# Mutations at the interface of a minibinder with peptide deformylase

The target is peptide deformylase from Chryseobacterium, an enzyme that removes the formyl group from the N-terminus of newly made proteins. The site combines a largely hydrophobic helical surface with loops that offer exposed backbone and several charged side chains.

Target sequence: MLSFSAEINPTDPNTAVLVKRMKESLLSTDGGVGIAAPQVGINRRIIWVQRFDKEGTPLEYFINPVIVWRSDLQNLGPEGDLSIPDFRDQFYRSKVIQLEYVDLKGQKYSEIVEGFTAVIFQHEIDHLFGILISDKKEKEKNDSYKKVEAYQKSDLNRR

Starting binder, a helical protein of 64 residues: QTVMEKVFEKFLKRYKSKSEEIRDEFLDEFREKFGDFKDDEELFEMMMNDEETFNFIFGFLLSQ

Here is the predicted structure of the unmutated complex.
């Protein structure tokens, strides 16, 4: 996953087709909790995430998602001497993010996501921007992240 | 079914889908770090009671 994904017109009828096909691909995996379009050969900014932070843990899609703010990185893996380098490097994530995205109707959303659901979002969004595991140790290359005051909870929309 | 039960169920599906080599490597590292367990129920209880154990299991669930 070294290529960058392009934004997509959310209201293009083909976008709905891609979103649906990605859901089917995710449901066919064993234990899948998310998927990004590049993982199925689609170079567009579409993801699906299992919303463990919502009642019923629904699968939801997100078009042109971007993390506009994030808390400090935390090591989510065991102590750093794992013999599996990729496994160790994948576990540095923010516990809290502010996420912006659109739906198939073009409606824009902003919400605060926390915990392991926030980790899933970060994992899937990394796929969209071609972020290598080695780059995660530093924030030098991700212009889509910027420091923004969190929206007040009364301003947050969750589907 | 609780959220943590759903996470654990997803983990078991992912774990069982992996090669014997990957499964053995996971178990070796888990036991070295957190100790032995006798069955899935005990593993689940360890996951529920310890953040480092949860992070190890969840990290495996996210890995390819």
């Amino acid at each position: 996953m070294l290529s960058f994904s392009a934004e997509i017109n959310p209201t293009d009828p083909n976008t709905a087709v891609l979103v649906k096909r990605m859901k089917e691909s995710l449901l066919s995996t064993d234990g899948g909790v998310g998927i990004a379009a590049p993982q199925v050969g689609i170079n567009r900014r579409i993801i699906w995430v299992q919303r463990f932070d919502k009642e019923g843990t629904p699968l939801e899609y997100f078009i042109n998602p971007v993390i506009v703010w994030r808390s400090d990185l935390q090591n989510l893996g065991p102590e750093g001497d794992l013999s599996i380098p990729d496994f160790r490097d994948q576990f540095y994530r923010s516990k809290v993010i502010q996420l912006e995205y659109v739906d198939l109707k073009g409606q824009k959303y902003s919400e605060i996501v926390e915990g392991f659901t926030a980790v899933i979002f970060q994992h899937e969004i990394d796929h969209l921007f071609g972020i290598l595991i080695s780059d995660k140790k530093e924030k030098e290359k991700n212009d889509s992240y910027k420091k923004v005051e969190a929206y007040q909870k009364s301003d947050l929309n969750r589907r | 079914q609780t959220v943590m039960e759903k996470v654990f169920e997803k983990f078991l599906k992912r774990y069982k889908s992996k090669s014997e080599e990957i499964r053995d490597e996971f178990l070796d590292e888990f036991r070295e770090k957190f100790g032995d367990f006798k069955d899935d129920e005990e593993l689940f209880e360890m996951m529920m009671n310890d953040e480092e154990t949860f992070n190890f299991i969840f990290g495996f669930l996210l890995s390819q």

All structures and outcomes here are computed by comparing predicted interfaces, and none is measured. Each design mutates the running best, initially the starting binder, and is compared with it. Mutations always refer to the binder.

## 1. S17N and F58M

Ser17, in binder helix 1, rests against target Asp30, while Phe58, in helix 4, packs against target Phe116, Val119 and Ile120. Replacing them with asparagine and methionine decreases predicted affinity sharply. No reliable pose emerges, so contacts cannot explain the loss or assign it to either mutation. Both are discarded.

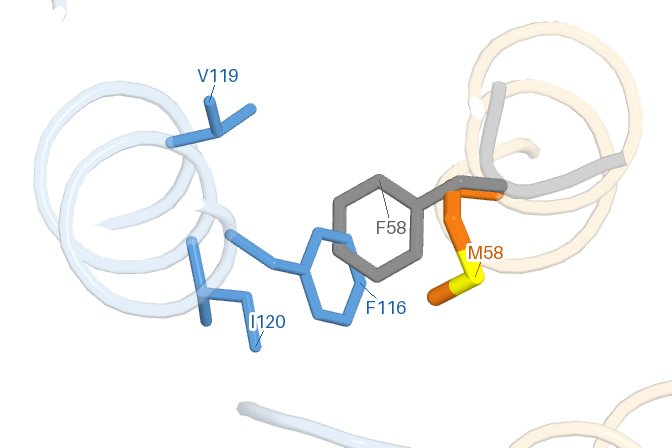
F58M near target Phe116, Val119 and Ile120, with the old side chain in gray, the new one in orange and target residues in blue. Here and below, any dashes link polar atoms that lie close in one sampled model; the text counts only contacts that most of the models share.

## 2. G59I

Gly59, in helix 4, only grazes target Phe91. With isoleucine here, predicted affinity increases. The new side chain packs against target Phe87, Gln90 and Phe91, probably filling a largely hydrophobic space that glycine leaves empty. This design becomes the running best.

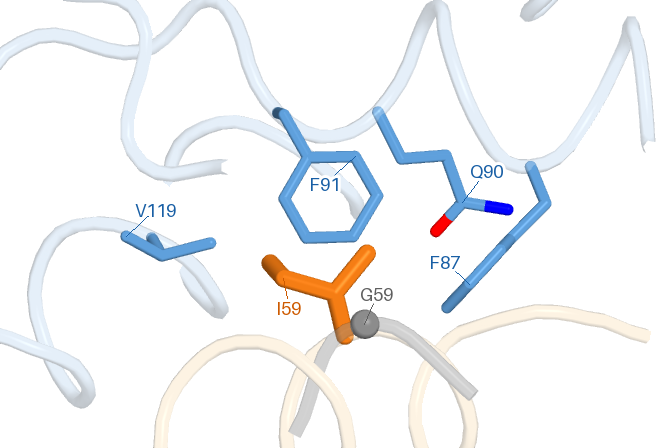
G59I with target Phe87, Gln90, Phe91 and Val119.

## 3. K33R and F56M

Lys33, in helix 2, touches target Pro78 and hydrogen-bonds to the backbone of Glu79 and Asp81. Phe56, in helix 4, lies against target Pro78, Phe87 and Phe91. Predicted affinity is essentially unchanged by the two mutations. Arg33 keeps only the proline contact and Met56 scarcely reaches Phe87, so the contacts do not explain this tolerance. Neither mutation is kept.

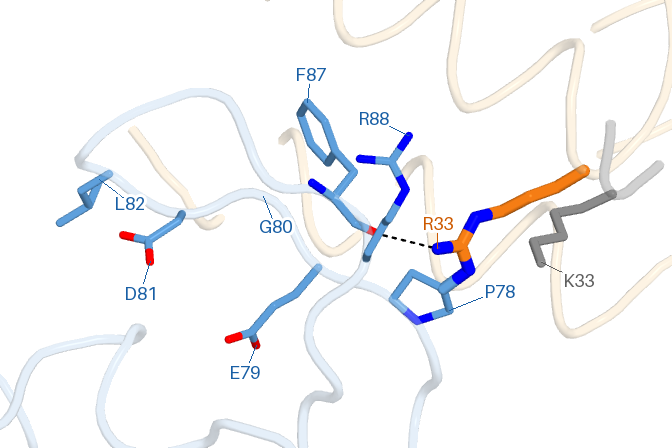
K33R beside the target loop from Pro78 to Leu82, with Phe87 and Arg88.

## 4. N55I

Asn55, in helix 4, packs against target Leu76 and hydrogen-bonds to its backbone. Isoleucine brings a large decrease in predicted affinity and is rejected. It touches target Leu76 and Phe116 but cannot form the hydrogen bond. The added hydrophobic contact apparently fails to compensate for leaving a backbone group without its partner.

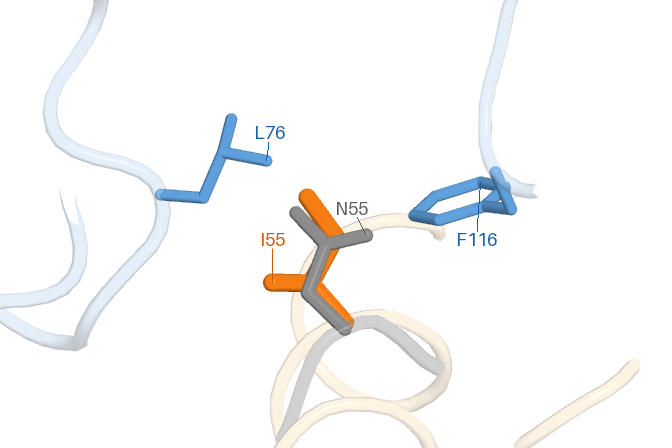
N55I with target Leu76 and Phe116.

## 5. V7I and K33Q

Val7, in helix 1, contacts target Phe52, and Lys33 meets target Pro78 and the backbone of Glu79 and Asp81. Predicted affinity increases with this pair, which enters the running best. Ile7 reaches target Phe116 as well as Phe52, while Gln33 retains only the Pro78 contact. Fuller packing against the aromatic rings is a plausible cause, although neither mutation is tested alone.

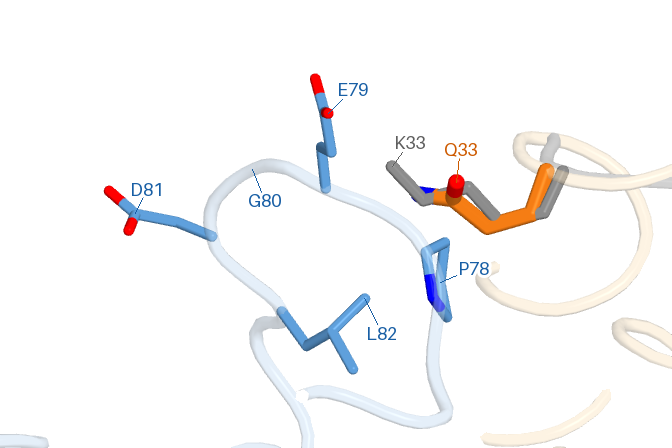
K33Q beside the target loop from Pro78 to Leu82.

## 6. K13E and Q64E

Lys13, in helix 1, lies against target Asp30, and the C-terminal Gln64 has no stable target contact. Changing both to glutamate decreases predicted affinity greatly, and neither is retained. Glu13 hydrogen-bonds to the backbone of target Gly31, and Glu64 to target Gln39 and His127. However, the binder moves, losing contacts that include the salt bridge from its Glu51 to target Lys95. Repulsion between Glu13 and Asp30 may contribute.

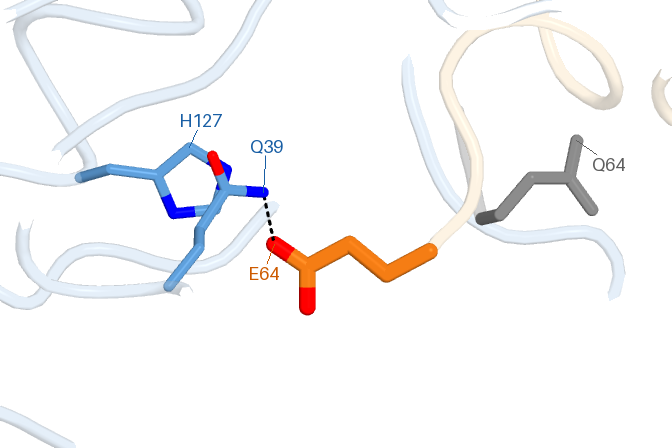
Q64E with target Gln39 and His127.

## 7. I7L and E51Q

Ile7 packs against target Phe52 and Phe116, and Glu51, in helix 4, forms a salt bridge with target Lys95. The double mutant shows a decrease in predicted affinity and is set aside. Leu7 touches only Phe116, Gln51 has no lasting contact, and the pose shifts. Either the altered side-chain branching or the missing charge could be responsible.

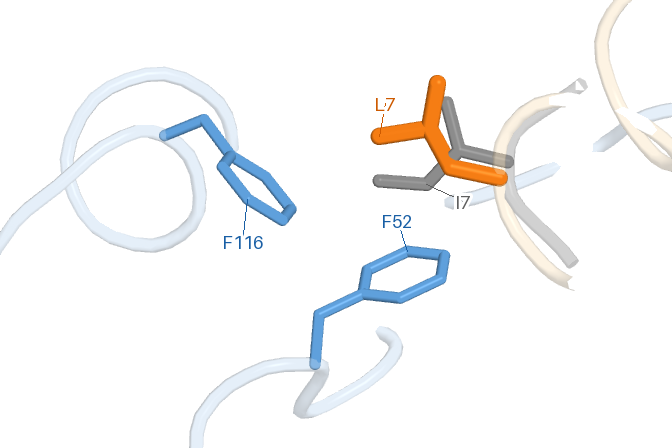
I7L with target Phe52 and Phe116.

## 8. E25K and I59L

Glu25, in helix 2, brushes target Ile84 and Pro85, while Ile59 contacts target Phe87, Gln90 and Phe91. These mutations leave predicted affinity about level and are not adopted. Lys25 packs against target Ser83 and Ile84 and hydrogen-bonds to the Ser83 backbone. Leu59 keeps the isoleucine's partners and adds target Leu76, suggesting that either aliphatic residue can fill this space.

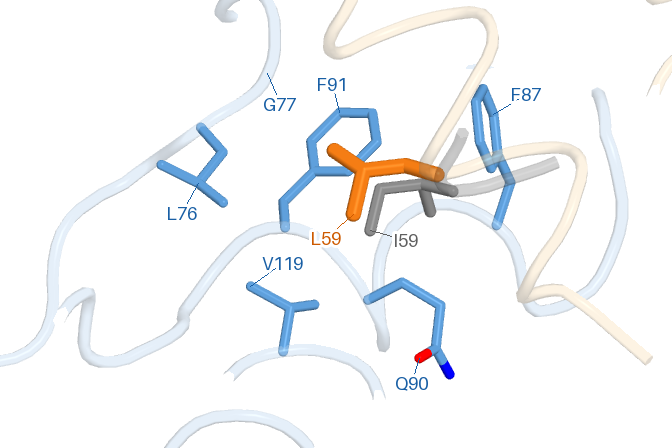
I59L with target Leu76, Phe87, Gln90, Phe91 and Val119.

## 9. K6I and F58A

Lys6, in helix 1, touches and hydrogen-bonds to target Thr57, and Phe58 now rests on target Phe116 and Ile120. Predicted affinity increases, making this design the running best.

Both new residues do less directly: Ile6 skims target Gln50, Phe52 and Thr57, and Ala58 touches only Phe116. Elsewhere, binder Lys10 gains a hydrogen bond to target Gln50, binder Ile59 trades target Phe87 for Val119, and binder Leu61 trades target Gly31 for Phe116. Removing the ring may let helix 4 settle more favorably, but the effect cannot be separated from that of K6I.

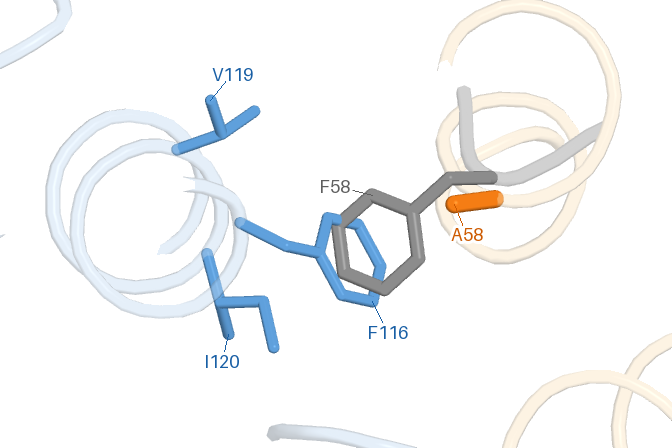
F58A with target Phe116, Val119 and Ile120.

## 10. F54L

Phe54, in helix 4, packs against target Phe116. Predicted affinity decreases with leucine, so phenylalanine stays. Leu54 makes no consistent target contact, and binder Ile59 loses target Val119. The smaller side chain probably cannot span the distance that the ring covers.

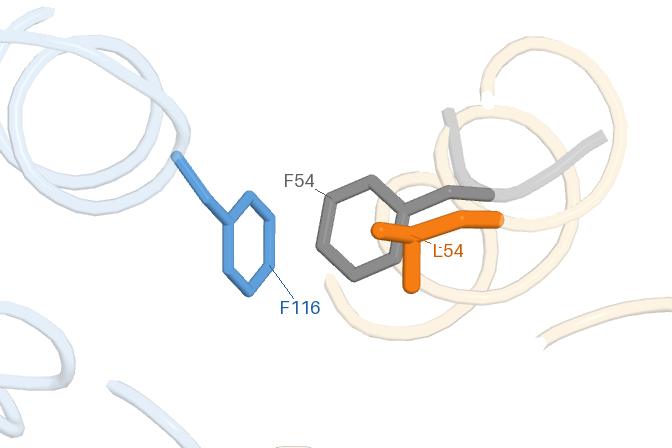
F54L with target Phe116.

## 11. E52K and A58F

Glu52, in helix 4, lies against target Gly77 and Pro78, and Ala58 touches target Phe116. Together, the mutations decrease predicted affinity and are dropped. Lys52 hydrogen-bonds to the Gly77 backbone but leaves Pro78. Phe58 contacts target Phe116, Val119 and Ile120, while binder Ile59 and Leu61 lose Val119 and Phe116, respectively. This partial reversal of design 9 suggests that the ring competes with its neighbors, though the charge reversal may also matter.

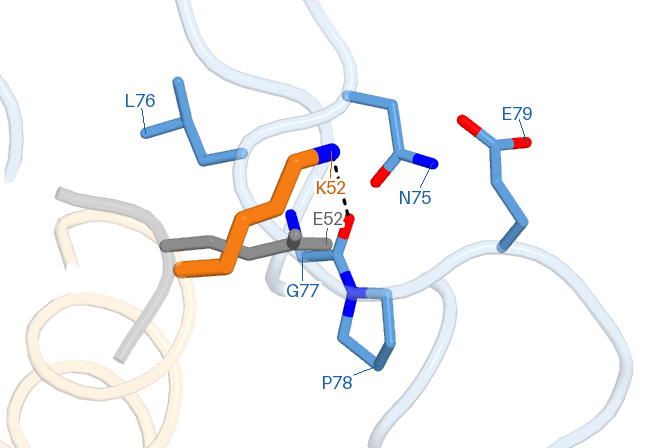
E52K beside the target stretch from Asn75 to Glu79.

## 12. L62S

Leu62, near the end of helix 4, packs against target His123. Serine causes a steep decrease in predicted affinity and is not carried forward. Ser62 touches target Ile120 instead, the binder shifts, and its Asn55 loses both packing and hydrogen bonding with target Leu76. Leucine's hydrophobic bulk seems to hold the helix in position.

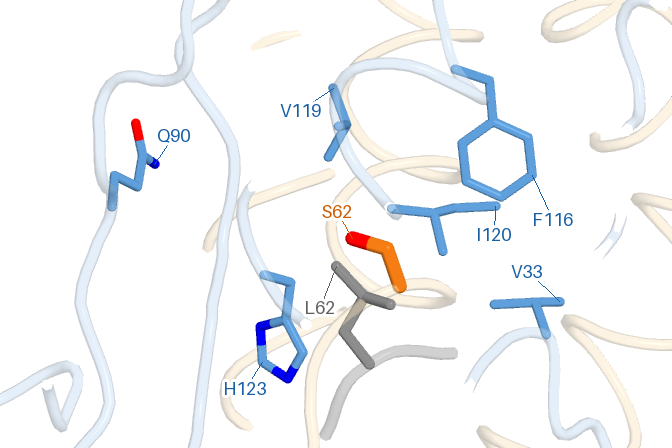
L62S with target Phe116, Val119, Ile120 and His123.

## 13. I59H

Ile59 sits among target Leu76, Gln90, Phe91 and Val119. With histidine, predicted affinity decreases by a large margin, and isoleucine is retained. His59 contacts target Gly77, Pro78, Phe116 and Val119 in a displaced pose, and binder Ile7 loses Phe116. A flat, polar ring likely fits poorly in a space that accepts isoleucine or leucine.

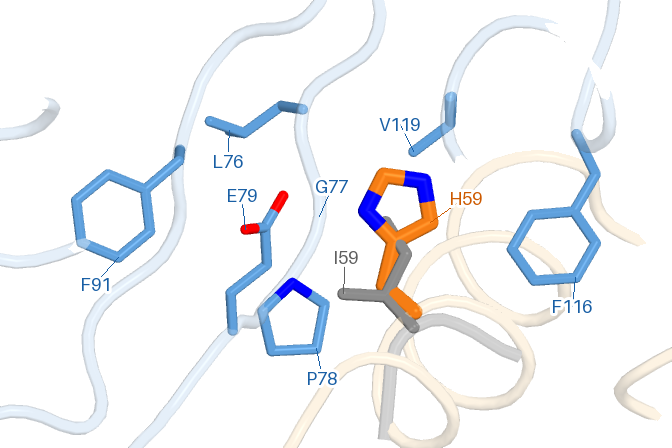
I59H with target Leu76, Gly77, Pro78, Phe91, Phe116 and Val119.

## 14. Q33I

Gln33 touches target Pro78. Isoleucine makes no appreciable difference to predicted affinity, and the running best stands. Ile33 keeps the same contact. Lysine, arginine, glutamine and isoleucine all reach this proline, which suggests that the position needs little more than some side-chain surface against it.

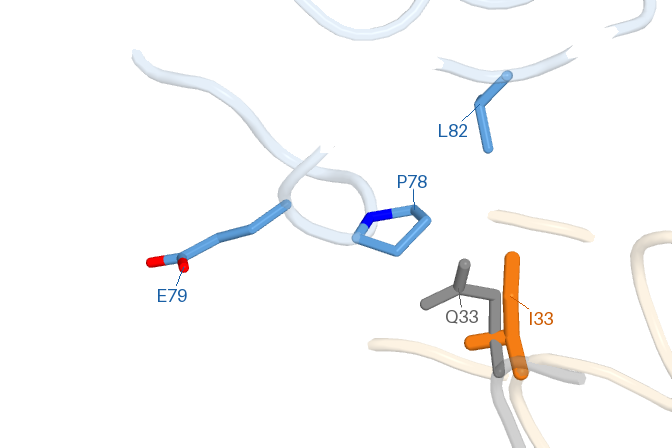
Q33I with target Pro78, Glu79 and Leu82.

## 15. S17R

Ser17 rests against target Asp30. Predicted affinity decreases markedly with arginine, which is discarded. Arg17 forms a salt bridge with Asp30, but binder Asn55 loses its hydrogen bond to target Leu76, and binder Phe56 and Ile59 lose target Phe91 and Val119, respectively. A larger residue here may disturb the seating of the whole binder, an interpretation also consistent with S17N in design 1.

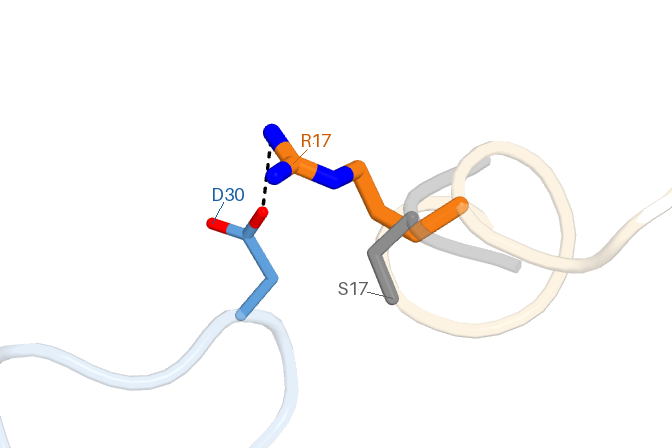
S17R with target Asp30.

## 16. R14K

Arg14, in helix 1, hydrogen-bonds to the backbone of target Asp30 and packs against Gly31. Predicted affinity holds roughly steady with lysine, and arginine remains in the running best. Lys14 preserves the charge and the Gly31 contact but lacks the hydrogen bond, which therefore appears dispensable.

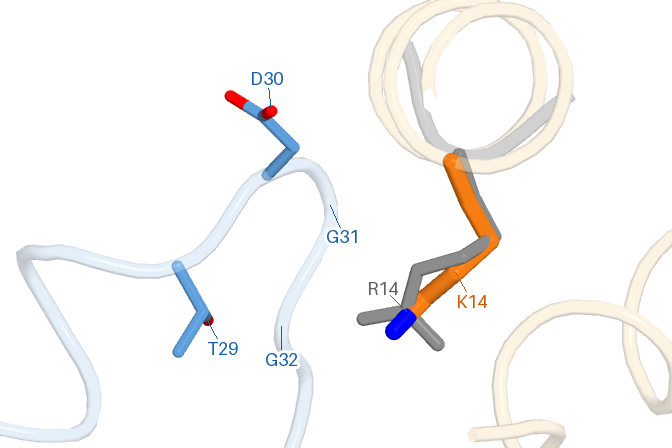
R14K beside the target loop from Thr29 to Gly32.

## 17. K13F and F56M

Lys13 contacts target Asp30, while Phe56 packs against target Pro78, Leu82, Phe87 and Phe91. The result is a decrease in predicted affinity, and neither mutation is kept. Phe13 still touches Asp30, but Met56 retains only Phe87 and Phe91. Because F56M is tolerated in design 3, losing the positive charge beside Asp30 may be the greater cost, although the two backgrounds differ.

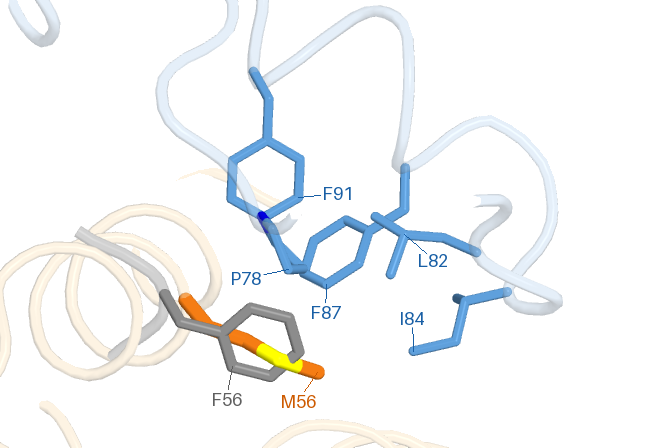
F56M with target Pro78, Leu82, Ile84, Phe87 and Phe91.

## 18. K10E and L61I

Lys10, in helix 1, packs against target Gly31, Val33 and Phe52, and hydrogen-bonds to Gln50 and the Gly32 backbone. Leu61, in helix 4, contacts target Val33 and Phe116. Predicted affinity decreases drastically, and the pair is rejected. With no dependable pose, the new contacts are unknown. Glutamate cannot donate hydrogen bonds as lysine does, which is a plausible cause, but L61I may share responsibility.

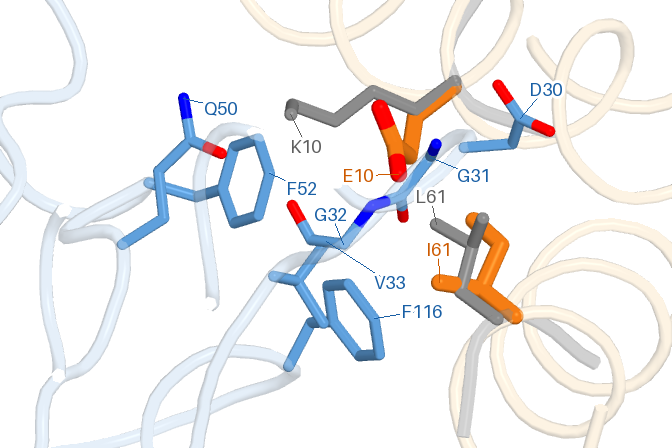
K10E and L61I laid onto the earlier design's pose, with target Asp30 to Val33, Gln50, Phe52 and Phe116.

## 19. K10Y and A58W

Lys10 engages target Gly31 to Val33, Gln50 and Phe52, and Ala58 touches target Phe116. Introducing the two aromatic residues produces a large decrease in predicted affinity, leaving the running best in place. Again, no credible pose is obtained. Tyrosine may be unable to reproduce the lysine's hydrogen bonds, and tryptophan may crowd helix 4, but their effects are not separable.

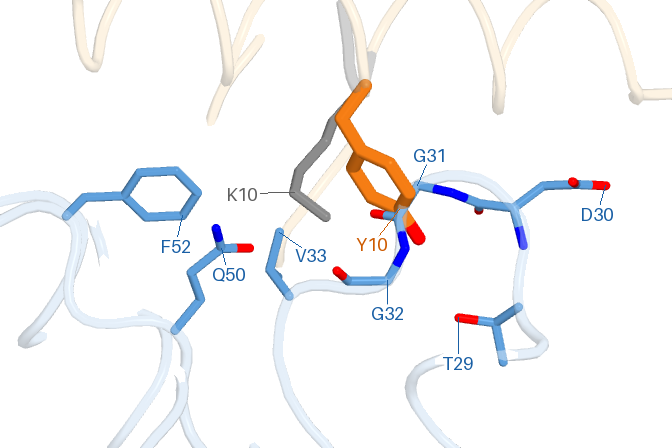
K10Y laid onto the earlier design's pose, with target Thr29 to Val33, Gln50 and Phe52.

## The overall best design

Design 9 is the best overall, carrying K6I, V7I, K33Q, F58A and G59I. Its predicted affinity is far higher than that of the starting binder, and its interface is modelled with confidence.

Final sequence: QTVMEIIFEKFLKRYKSKSEEIRDEFLDEFREQFGDFKDDEELFEMMMNDEETFNFIAIFLLSQ

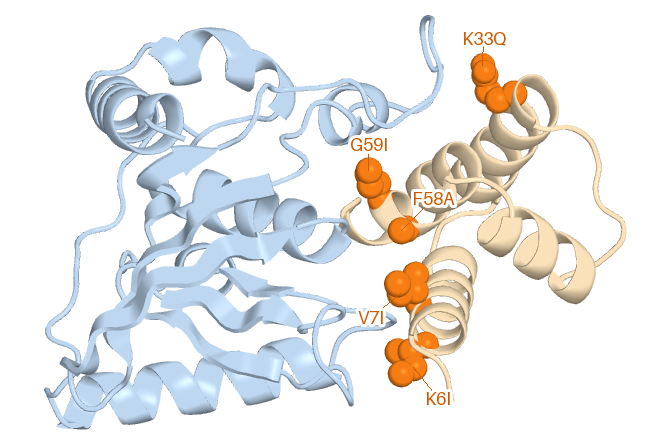
The final complex, with the target in pale blue, the binder in pale orange and side chains that differ from the start as orange spheres.

## What the predictions favor

Binder helix 4 carries much of the interface, and single mutations give the clearest guidance there. The predictions favor an aliphatic residue at position 59 near target Phe91, phenylalanine at 54 against target Phe116, leucine at 62 against target His123, and asparagine at 55 to hydrogen-bond with the target Leu76 backbone. In helix 1, they favor a small serine at 17 beside target Asp30.

Paired mutations give less certain support for isoleucine at binder positions 6 and 7, alanine at 58, lysine at 10 and 13 along the target loop from Asp30 to Val33, and glutamate at 51 opposite target Lys95. Binder position 33 accepts varied side chains, and position 14 accepts arginine or lysine.

The predictions disfavor polar replacements at 59 and 62, a smaller residue at 54, a hydrophobic one at 55, and extra bulk at 17 and probably 58. Against this target, a new salt bridge or hydrogen bond is not expected to help if it comes at the expense of the contacts that seat helix 4.